# An antibody Fv against the ubiquitin-like domain of rice TAF1

The site on the ubiquitin-like domain of rice transcription initiation factor TFIID subunit 1 (TAF1) poses a mixed chemical problem. Its strands and loops set hydrophobic side chains beside exposed glycine backbone and several basic residues, so a binder must cover the greasy parts without stranding the polar ones. All structures and binding outcomes here are computer predictions, not measurements.

Target: MTAIVMTLGGKGVKFLVNAEETPLSVKSKASKKLEFKPSEKIKLFCSGKELQDDISLAMQNVRPNSILHVVRTEIHL

Starting Fv: VH: EVQLQESGPSLVKPSQTLSLTCSVTGDSVARNVWNWIRKFPGNKLEYMGYINENGITIYNPSLKSRISITRDTSKNQYYLQLNSVTTEDTATYYCARRGEYKPGLYWGQGTTLTVSS VL: DVLMTQTPLSLPVSLGDQASISCRSSQSYHDELARLALEWYLQKPGQSPKLLIYKASNRASGVPDRFSGSGSGTDFTLKISRVEAEDLGVYYCFQALPSSQTFGAGTKLELK

This is the structural model for those sequences.
């Protein structure tokens, strides 16, 4: 399915994801496409809720052409 | 210095298509995020939609059946098309830029468009 | 969709007064996302809107420190500690999430 990953500024990319993929996989793809620093920690949101890394996109109600908001955050230990 | 200038007709008849141009200098429409917003009589603002650097468009759901936002990178312009207008579409129309590194929207001067018989 | 409710819609003041404007979201987004997407704009008479506050509490470049923003979740506030004549106009809150960008109805700050 197609997912749209966007920053809050509206910079964004479309790419294909498997519905059984996890947000962790999507974060990696989005970080490369949007040229984030490898040291930055990333959160993904769909419909205003943070996606949990260990649950598939489909199980968290991500659908074709869903907009996923990406937010960069400080590094945590 | 970035400048945005809206242009187009000041009067359109009901049922026609509204078409506006935003001419951009000091930046490229191939980069950043290019928005349309309108202000109704009575000072209400409505966000209409944008086109981003990858050509992705996002539209206000209330306008989705009628709105189209496009761009021409060779002319450094982006456009608003709104179909099937009514008198309720009478407003001042603004184009606006959102950059990655500067916060918020940077607005053009606005152009007033009246829908009237 | 998201509704942004501003109160009051009209705020008559004397110069030197403190002013406070509330903005409330109809949807409860994650606190961090809601805060990062919340902006305030001022439109002075005869001018285009200009950014005052971004990320709920950060003043834009050139905005005096008498302006302050606060809030989280669904409730946000803009305060002006001492109103000056140049502060008159219409204030808008704006939720800048790319999938649901929405303005509040505006608050007209005007002299009594």
């Amino acid at each position: 399915m197609t997912a749209i990953v966007m920053t809050l500024g509206g910079k964004g990319v479309k790419f294909l994801v498997n519905a059984e993929e996890t947000p962790l996989s999507v974060k990696s793809k989005a970080s490369k496409k949007l040229e984030f620093k490898p040291s930055e920690k990333i959160k993904l949101f769909c419909s205003g809720k943070e996606l949990q890394d260990d649950i598939s996109l489909a199980m968290q109600n991500v659908r074709p052409n869903s907009i996923l908001h990406v937010v960069r955050t400080e590094i945590h230990l | 210095e970035v400048q945005l200038q809206e242009s187009g007709p000041s009067l359109v008849k009901p049922s026609q298509t509204l078409s506006l141009t935003c001419s951009v200098t000091g930046d490229s429409v191939a980069r950043n995020v290019w928005n349309w917003i309108r202000k109704f009589p009575g000072n209400k603002l409505e966000y209409m939609g944008y086109i981003n650097e990858n050509g992705i468009t996002i539209y206000n759901p209330s306008l989705k059946s009628r709105i189209s936002i496009t761009r021409d990178t060779s002319k450094n312009q982006y456009y608003l098309q709104l179909n099937s207008v009514t008198t309720e579409d009478t407003a001042t129309y603004y184009c606006a830029r959102r950059g990655e590194y500067k916060p918020g929207l940077y607005w053009g001067q606005g152009t007033t468009l009246t829908v009237s018989s | 969709d998201v509704l942004m409710t501003q109160t009051p819609l009209s705020l008559p003041v004397s110069l030197g007064d403190q002013a406070s404007i509330s903005c409330r979201s109809s949807q409860s987004y994650h606190d961090e996302l809601a805060r990062l997407a919340l902006e305030w704009y001022l439109q002075k008479p005869g001018q285009s809107p200009k950014l005052l506050i971004y990320k709920a509490s950060n003043r834009a470049s050139g905005v005096p420190d008498r302006f302050s923003g606060s809030g989280s979740g669904t409730d946000f506030t803009l305060k002006i500690s001492r109103v000056e004549a140049e502060d008159l106009g219409v204030y808008y809150c704006f939720q800048a999430l790319p999938s649901s960008q929405t303005f509040g109805a505006g608050t007209k700050l005007e002299l009594k």

Numbering is sequential along each chain. Binder residues are marked VH or VL, and unmarked residues belong to the target. Each mutant is built on, and compared with, the best design so far, called the reference.

## VH Tyr50→Asp, VL Leu33→Ile and VL Leu36→Gln

VH Tyr50 in CDR-H2 rests on Met6. In CDR-L1, VL Leu33 covers Leu8, Phe45 and Gly48, and VL Leu36 meets Leu8 and Val71. With all three replaced, predicted binding is about the same, and the reference stays. VH Asp50 has no steady partner, VL Ile33 loses Gly48, and VL Gln36 loses Val71. The thinner packing does not explain the level result.

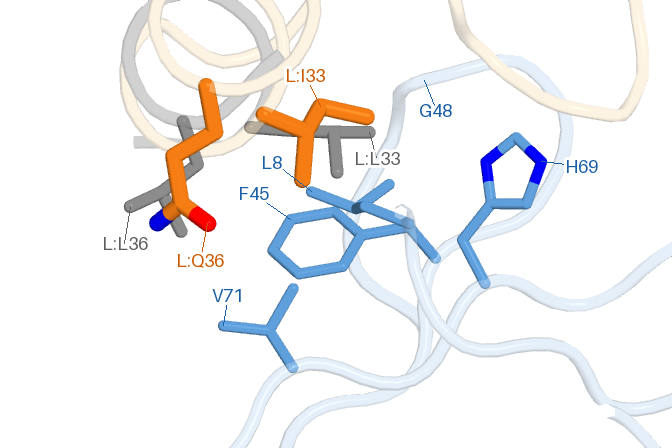
VL Leu33→Ile and VL Leu36→Gln near Leu8, Phe45 and Val71, with old side chains gray, new ones orange and target residues blue. Throughout, dashed lines are the polar contacts of just the one model drawn; some don't hold up in repeat predictions, and the text doesn't count them.

## VL Leu33→Trp and VL Ser99→Phe

These edits put aromatic rings in place of VL Leu33, on the Leu8 and Phe45 patch, and VL Ser99, which touches Ile67 from CDR-L3. Predicted binding is weaker. The mutant has no reliable modelled placement, so its contacts cannot be read. Either ring may be too bulky.

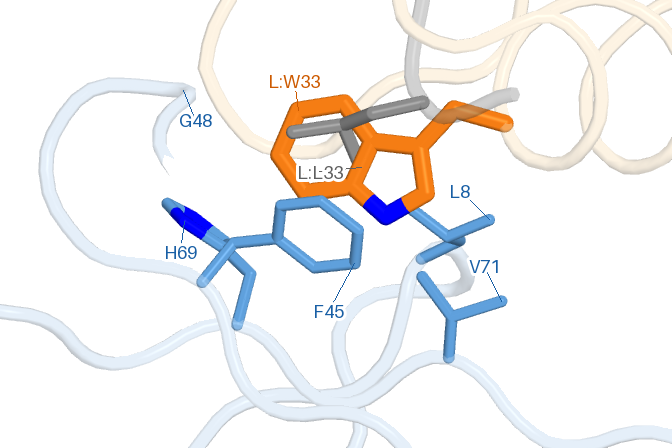
VL Leu33→Trp with Leu8, Phe45, Gly48, His69 and Val71.

## VH Ile58→Arg and VL Tyr29→Phe

VH Ile58 in CDR-H2 lies against Met6 and Ile67, and VL Tyr29 in CDR-L1 against Ser47 and Gly48. The edits leave predicted binding essentially unchanged and are not kept. VH Arg58 retains only Ile67 and VL Phe29 only Gly48, while VH Asn54 loses its hydrogen bond to the Gly12 backbone. These contacts appear to have some slack.

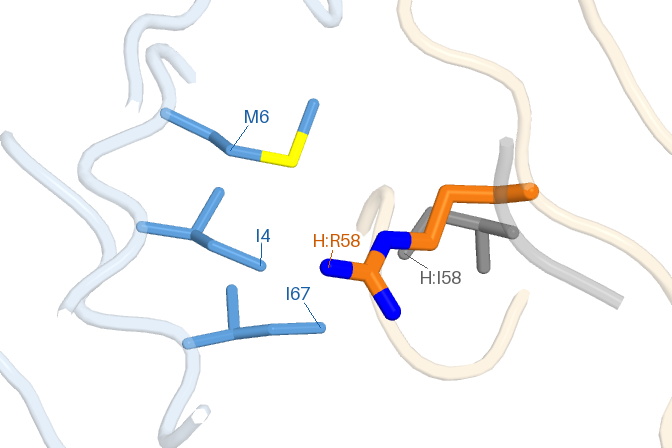
VH Ile58→Arg beside Ile4, Met6 and Ile67.

## VH Glu53→Asp and VL His30→Asn

VH Glu53 in CDR-H2 leans on Lys11. VL His30 in CDR-L1 touches Phe45 and makes a backbone-to-backbone hydrogen bond with Gly48. Predicted binding is stronger, and this mutant becomes the reference.

VH Asp53 adds a salt bridge to Lys11, and VL Asn30 keeps the contacts of the histidine, although VL Pro98 slips off Met6. The shorter acid may sit better against the lysine, but the effects of the two edits cannot be separated.

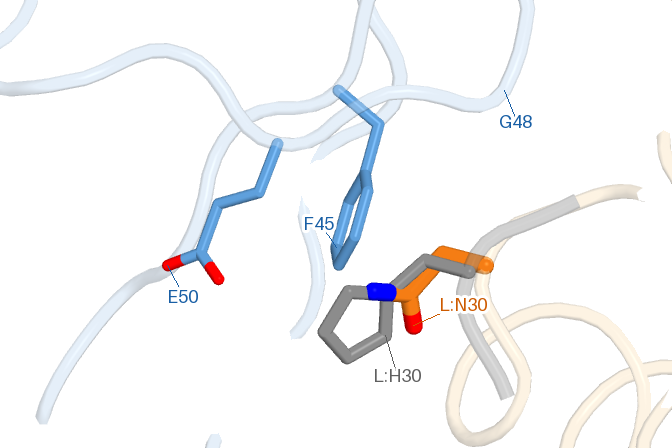
VL His30→Asn next to Phe45, Gly48 and Glu50.

## VH Asp53→Thr, VH Ile56→Thr and VH Glu100→Asn

VH Asp53 and, from CDR-H3, VH Glu100 both form salt bridges with Lys11. VH Ile56 in CDR-H2 covers Val13 and Lys14. Predicted binding becomes much weaker, and no trustworthy arrangement of the complex emerges. Removing both acidic partners of Lys11 is a plausible cause, though the smaller, more polar VH Thr56 could contribute.

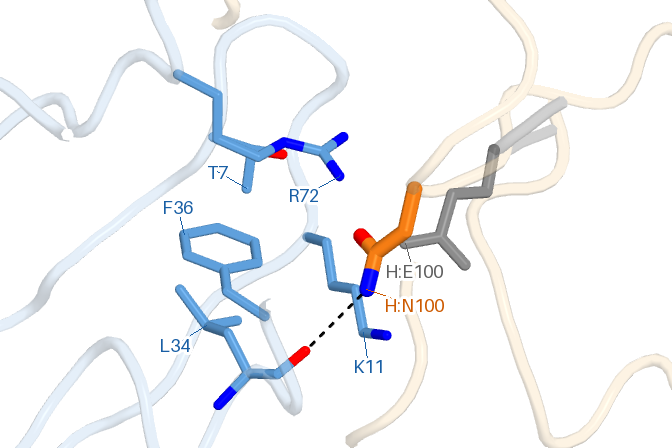
VH Glu100→Asn with Thr7, Lys11 and Arg72.

## VH Asp53→Glu and VL Leu33→Phe

This mutant lengthens the acid that pairs with Lys11 and replaces the leucine over Leu8, Phe45 and Gly48. The result is weaker predicted binding. VH Glu53 keeps the salt bridge, and VL Phe33 extends its reach to His69 and Val71. Touching more of the target does not ensure a better fit: the ring may crowd the patch, or the longer acid may be less favorable.

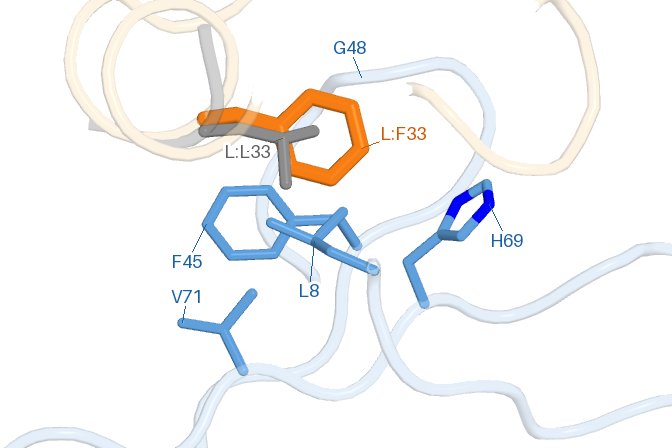
VL Leu33→Phe among Leu8, Phe45, Gly48, His69 and Val71.

## VH Asp53→Gln, VH Gly99→Asp and VL Asn30→His

VH Asp53 pairs with Lys11, VH Gly99 in CDR-H3 has no steady contact, and VL Asn30 meets Phe45 and Gly48. Predicted binding holds roughly level, so the reference stands.

VH Gln53 trades the salt bridge for a hydrogen bond to the Gly12 backbone. VH Asp99 finds no partner, and VL His30 contacts what the asparagine did. VH Glu100 leaves its Lys11 salt bridge and hydrogen-bonds to Thr7, while VL Leu36 loses Val71. Direct pairing with Lys11 thus seems dispensable here, perhaps because the mutant keeps the same net charge.

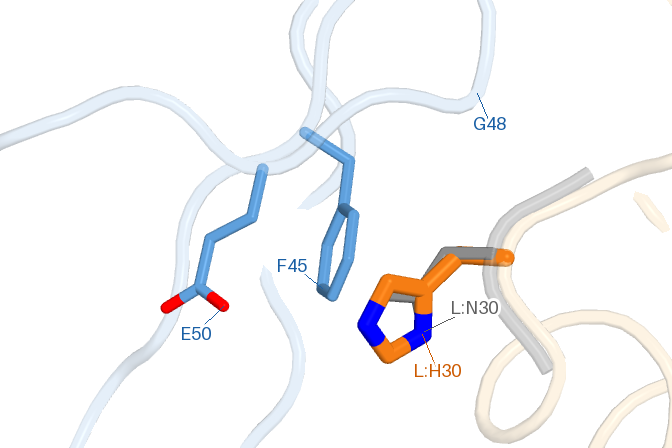
VL Asn30→His next to Phe45, Gly48 and Glu50.

## VH Asp53→Gly, VL Leu36→Phe and VL Leu97→Glu

The old residues touch Lys11 (VH Asp53), Leu8 and Val71 (VL Leu36), and His69 (VL Leu97, in CDR-L3). Together the edits give weaker predicted binding. VH Gly53 makes no steady contact, and VH Glu100 again shifts from Lys11 to Thr7. VL Phe36 keeps the leucine's partners, and VL Glu97 hydrogen-bonds to His69. That bond may not repay the loss of a side chain at Lys11 and of nonpolar cover on His69.

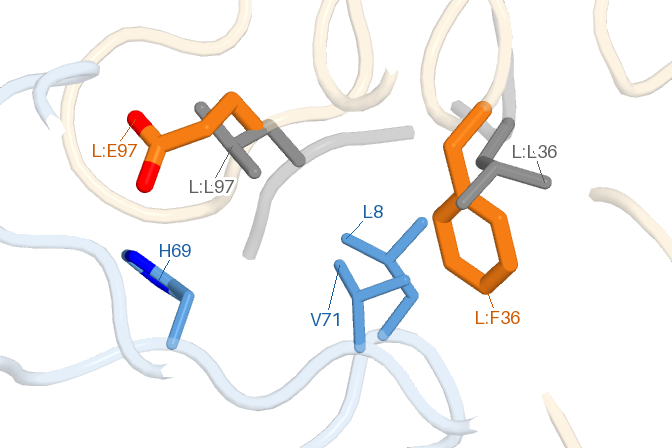
VL Leu36→Phe and VL Leu97→Glu around Leu8, His69 and Val71.

## VH Val33→Leu

VH Val33 in CDR-H1 sits against Gly10. Lengthening it makes no real difference to predicted binding, and valine stays. VH Leu33 still meets Gly10. VL Ser99 gains a hydrogen bond to His69, while VH Tyr50 loses its packing on Gly10 and VH Glu100 its Lys11 salt bridge. A glycine offers little extra surface for a larger side chain to bury, which may explain the indifference.

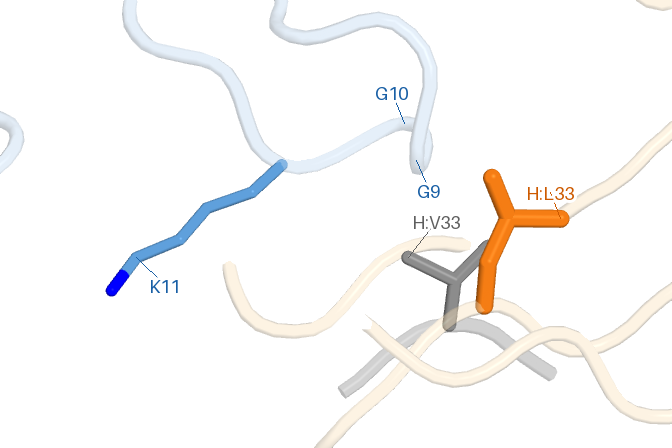
VH Val33→Leu facing Gly9, Gly10 and Lys11.

## VH Asn52→Asp and VL Leu33→Phe

VH Asn52 in CDR-H2 hydrogen-bonds to the Gly10 backbone, and VL Leu33 covers Leu8, Phe45 and Gly48. Predicted binding is weaker than for the reference. VH Asp52 bonds to the Gly12 backbone instead, and VL Phe33 again spreads onto His69 and Val71. The ring's presence in two weaker mutants casts suspicion on it, though losing the amide's bond to Gly10 may also matter.

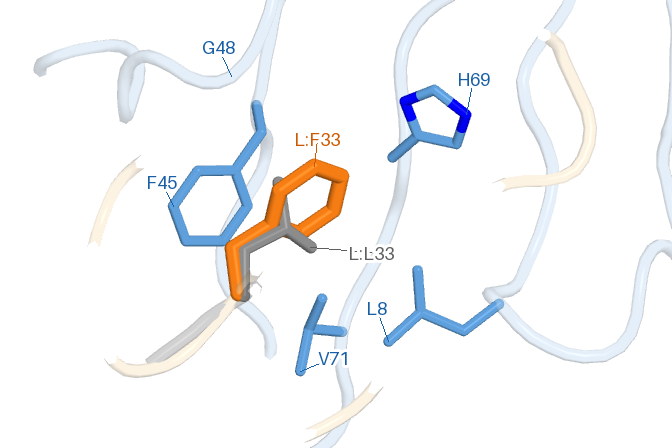
VL Leu33→Phe with Leu8, Phe45, Gly48, His69 and Val71.

## VH Arg31→Asn, VH Gly55→Glu and VH Gly99→Asp

These positions lie in CDR-H1, CDR-H2 and CDR-H3 respectively, and none has a steady target contact. The mutant shows stronger predicted binding and takes over as the reference.

The new residues make no steady contacts either, but VH Glu100 gives up its Lys11 salt bridge for packing and a hydrogen bond with Thr7. That shift has appeared before without a gain, so it is unlikely to be the whole explanation. Each edit makes the binder more negative, which may suit a face bearing Lys11, Lys14 and Arg72. Replacing two glycines could also stiffen the loops.

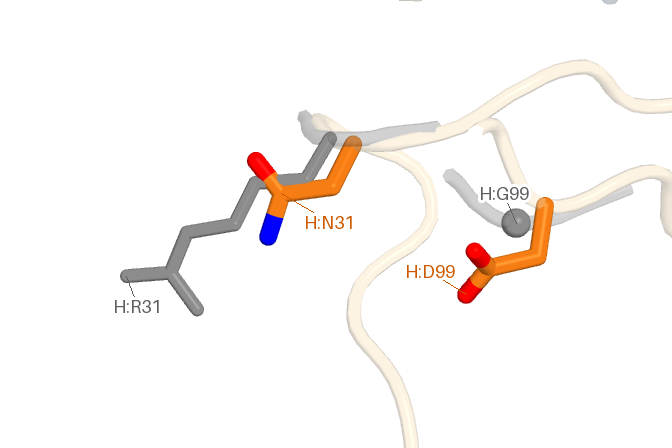
VH Arg31→Asn and VH Gly99→Asp, with no target residue close enough to draw.

## VH Asp53→Asn, VL Leu33→Tyr and VL Leu36→Gln

These edits replace the acid paired with Lys11 and both leucines around Leu8. Predicted binding turns out weaker. VH Asn53 exchanges the salt bridge for a hydrogen bond to the Gly12 backbone. VL Tyr33 adds a hydrogen bond to His69, which VL Leu97 no longer touches, and VL Gln36 keeps only Val71. VH Tyr50 loses its bond to the Gly10 backbone, while CDR-H3 picks up Lys37 and Glu40. An aromatic at VL 33 is again a suspect, along with the lost charge.

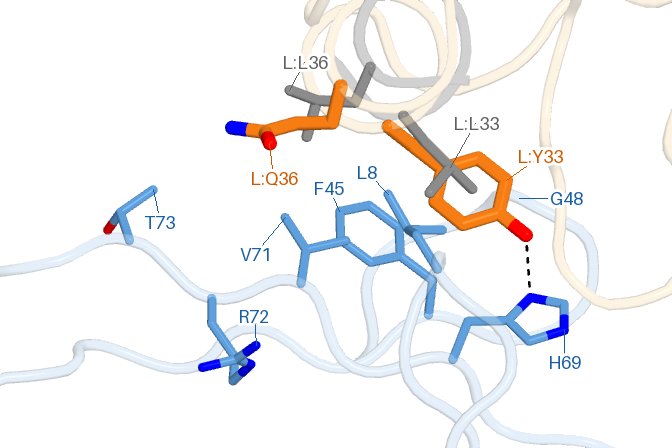
VL Leu33→Tyr and VL Leu36→Gln near Leu8, Phe45, His69 and Val71.

## VH Ile58→Tyr and VL Pro98→Asn

VH Ile58 touches Met6, and VL Pro98 in CDR-L3 nestles against Leu8, Gly10 and His69. Replacing them makes predicted binding weaker. VH Tyr58 has no steady contact, VL Asn98 makes only a hydrogen bond to His69, and VH Tyr50 loses its Gly10 backbone bond. The proline probably supplies both nonpolar surface and loop rigidity that asparagine cannot, though the tyrosine may share the cost.

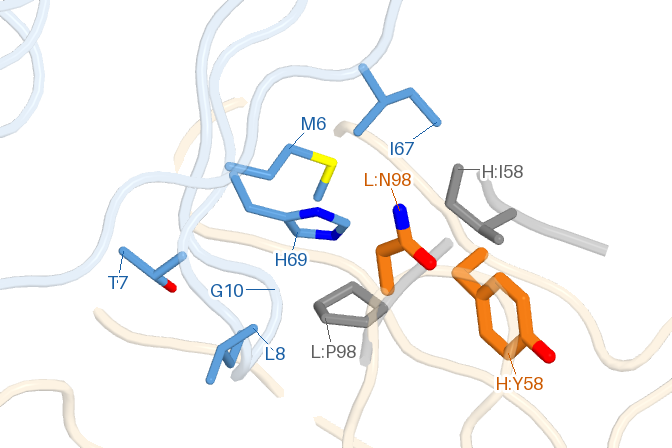
VL Pro98→Asn and VH Ile58→Tyr with Met6, Leu8, Gly10, Ile67 and His69.

## VH Val33→Ser and VH Asn52→Arg

VH Val33 lies against Gly10 and Lys11, and VH Asn52 bonds to the Gly10 backbone. Predicted binding is comparable to that of the reference, which is retained. VH Ser33 only grazes Gly9, while VH Arg52 lies along Gly10 and Lys11. VH Asp53 loses Lys11, and VH Tyr50 loses Met6. The long arginine may replace the packing that valine supplied, and its tolerance shows that net charge is not the whole story.

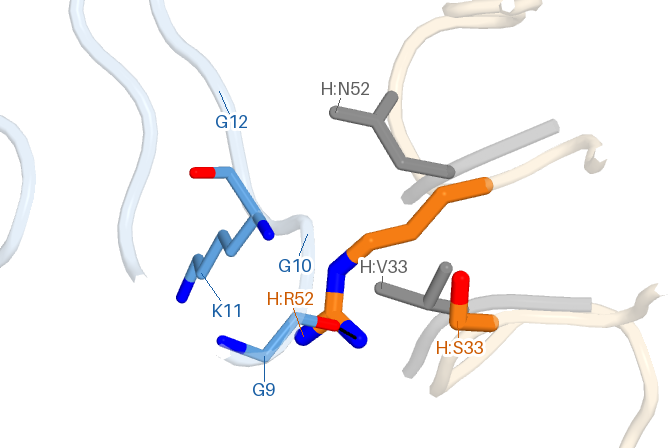
VH Asn52→Arg and VH Val33→Ser along Gly9, Gly10, Lys11 and Gly12.

## VH Glu100→Ile and VL Leu36→Val

VH Glu100 hydrogen-bonds to Thr7, lies against Lys11 and forms a salt bridge with Arg72. VL Leu36 touches Leu8 and Val71. This pair of edits makes predicted binding far weaker. VH Ile100 keeps only Lys11, whereas VL Val36 retains the leucine's partners. VH Tyr50 also loses its Gly10 bond, and VL Leu33 loses Leu8. The likeliest cause is that isoleucine can neither accept a hydrogen bond nor balance the arginine's charge.

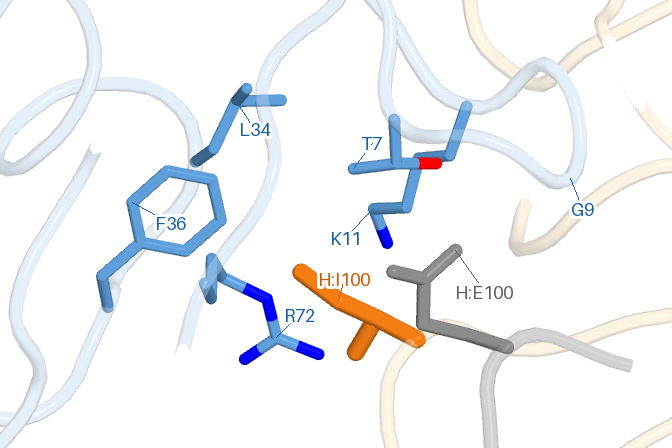
VH Glu100→Ile with Thr7, Gly9, Lys11 and Arg72.

## VH Glu100→Thr and VL Ser99→Trp

VH Glu100 links Thr7, Lys11 and Arg72, while VL Ser99 touches Ile67 and hydrogen-bonds to His69. Again, predicted binding is much weaker. VH Thr100 reaches only Lys11, and VL Trp99 lies on Gly48 and His69. The backbone bonds from VL Asn30 to Gly48 and from VH Tyr50 to Gly10 disappear. A short neutral side chain apparently cannot stand in for the glutamate, and the tryptophan may add crowding.

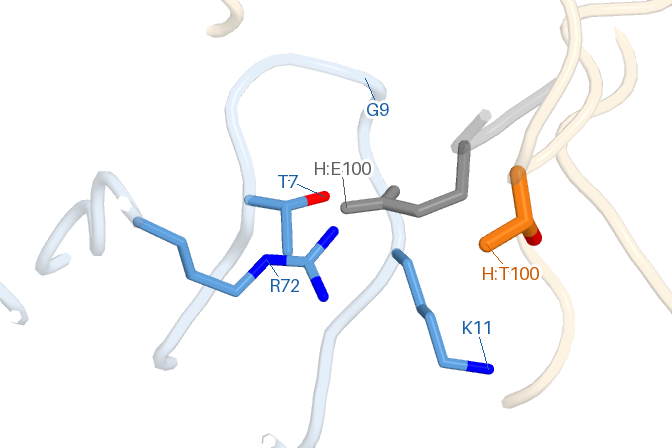
VH Glu100→Thr with Thr7, Gly9, Lys11 and Arg72.

## VL Ala37→Ile

VL Ala37 in CDR-L1 makes no steady contact with the target. With isoleucine there, predicted binding is stronger, and the mutant becomes the reference. VL Ile37 reaches Leu8, joining VL Leu33, VL Leu36 and VL Pro98 around it. As the only edit, it earns the credit, probably by burying hydrophobic surface that alanine is too short to reach.

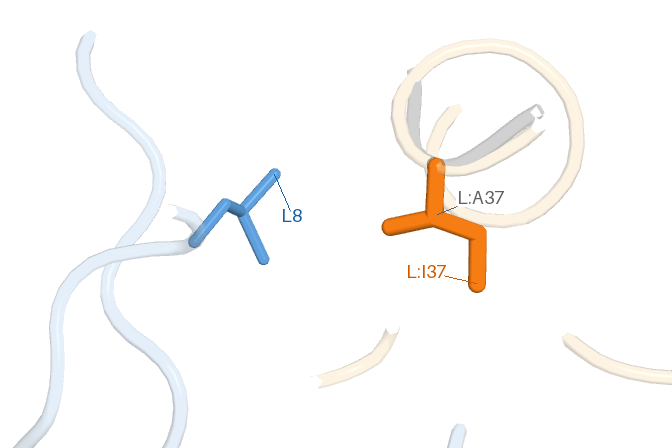
VL Ala37→Ile beside Leu8.

## The resulting design

The best design carries VH Arg31→Asn, VH Glu53→Asp, VH Gly55→Glu, VH Gly99→Asp, VL His30→Asn and VL Ala37→Ile. Its predicted binding is much stronger than that of the starting Fv, and its interface is modelled with confidence.

Final Fv: VH: EVQLQESGPSLVKPSQTLSLTCSVTGDSVANNVWNWIRKFPGNKLEYMGYINDNEITIYNPSLKSRISITRDTSKNQYYLQLNSVTTEDTATYYCARRDEYKPGLYWGQGTTLTVSS VL: DVLMTQTPLSLPVSLGDQASISCRSSQSYNDELARLILEWYLQKPGQSPKLLIYKASNRASGVPDRFSGSGSGTDFTLKISRVEAEDLGVYYCFQALPSSQTFGAGTKLELK

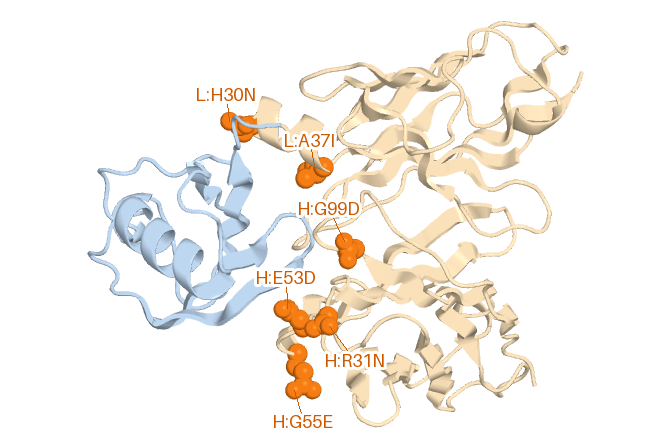
The final complex, with the target pale blue, the binder pale orange and side chains that differ from the start as orange spheres.

## What this target wants from a binder

The predictions favor aliphatic cover around Leu8, supplied by VL Leu33, VL Leu36, VL Ile37 and VL Pro98. They also favor glutamate at VH 100, reaching Thr7 and Arg72. Every mutant lacking it has much weaker predicted binding, although each carries other edits too.

Aspartate at VH 53 beside Lys11 and extra negative charge in the VH loops accompany predicted gains, but a fixed salt bridge to Lys11 does not appear necessary. Exposed backbone at Gly10, Gly12 and Gly48 takes hydrogen bonds from VH Tyr50, VH Asn52, VH Asn54 and VL Asn30, and VL Glu32 pairs with Lys43. VH 33 and VL 29 appear more forgiving.

The predictions argue against neutral replacements for VH Glu100, aromatic rings at VL 33 or VL 99, and trading the nonpolar contacts of VL Leu97 or VL Pro98 for a hydrogen bond to His69. These cautions all come from combined edits, so they are less certain than the predicted benefit of VL Ile37.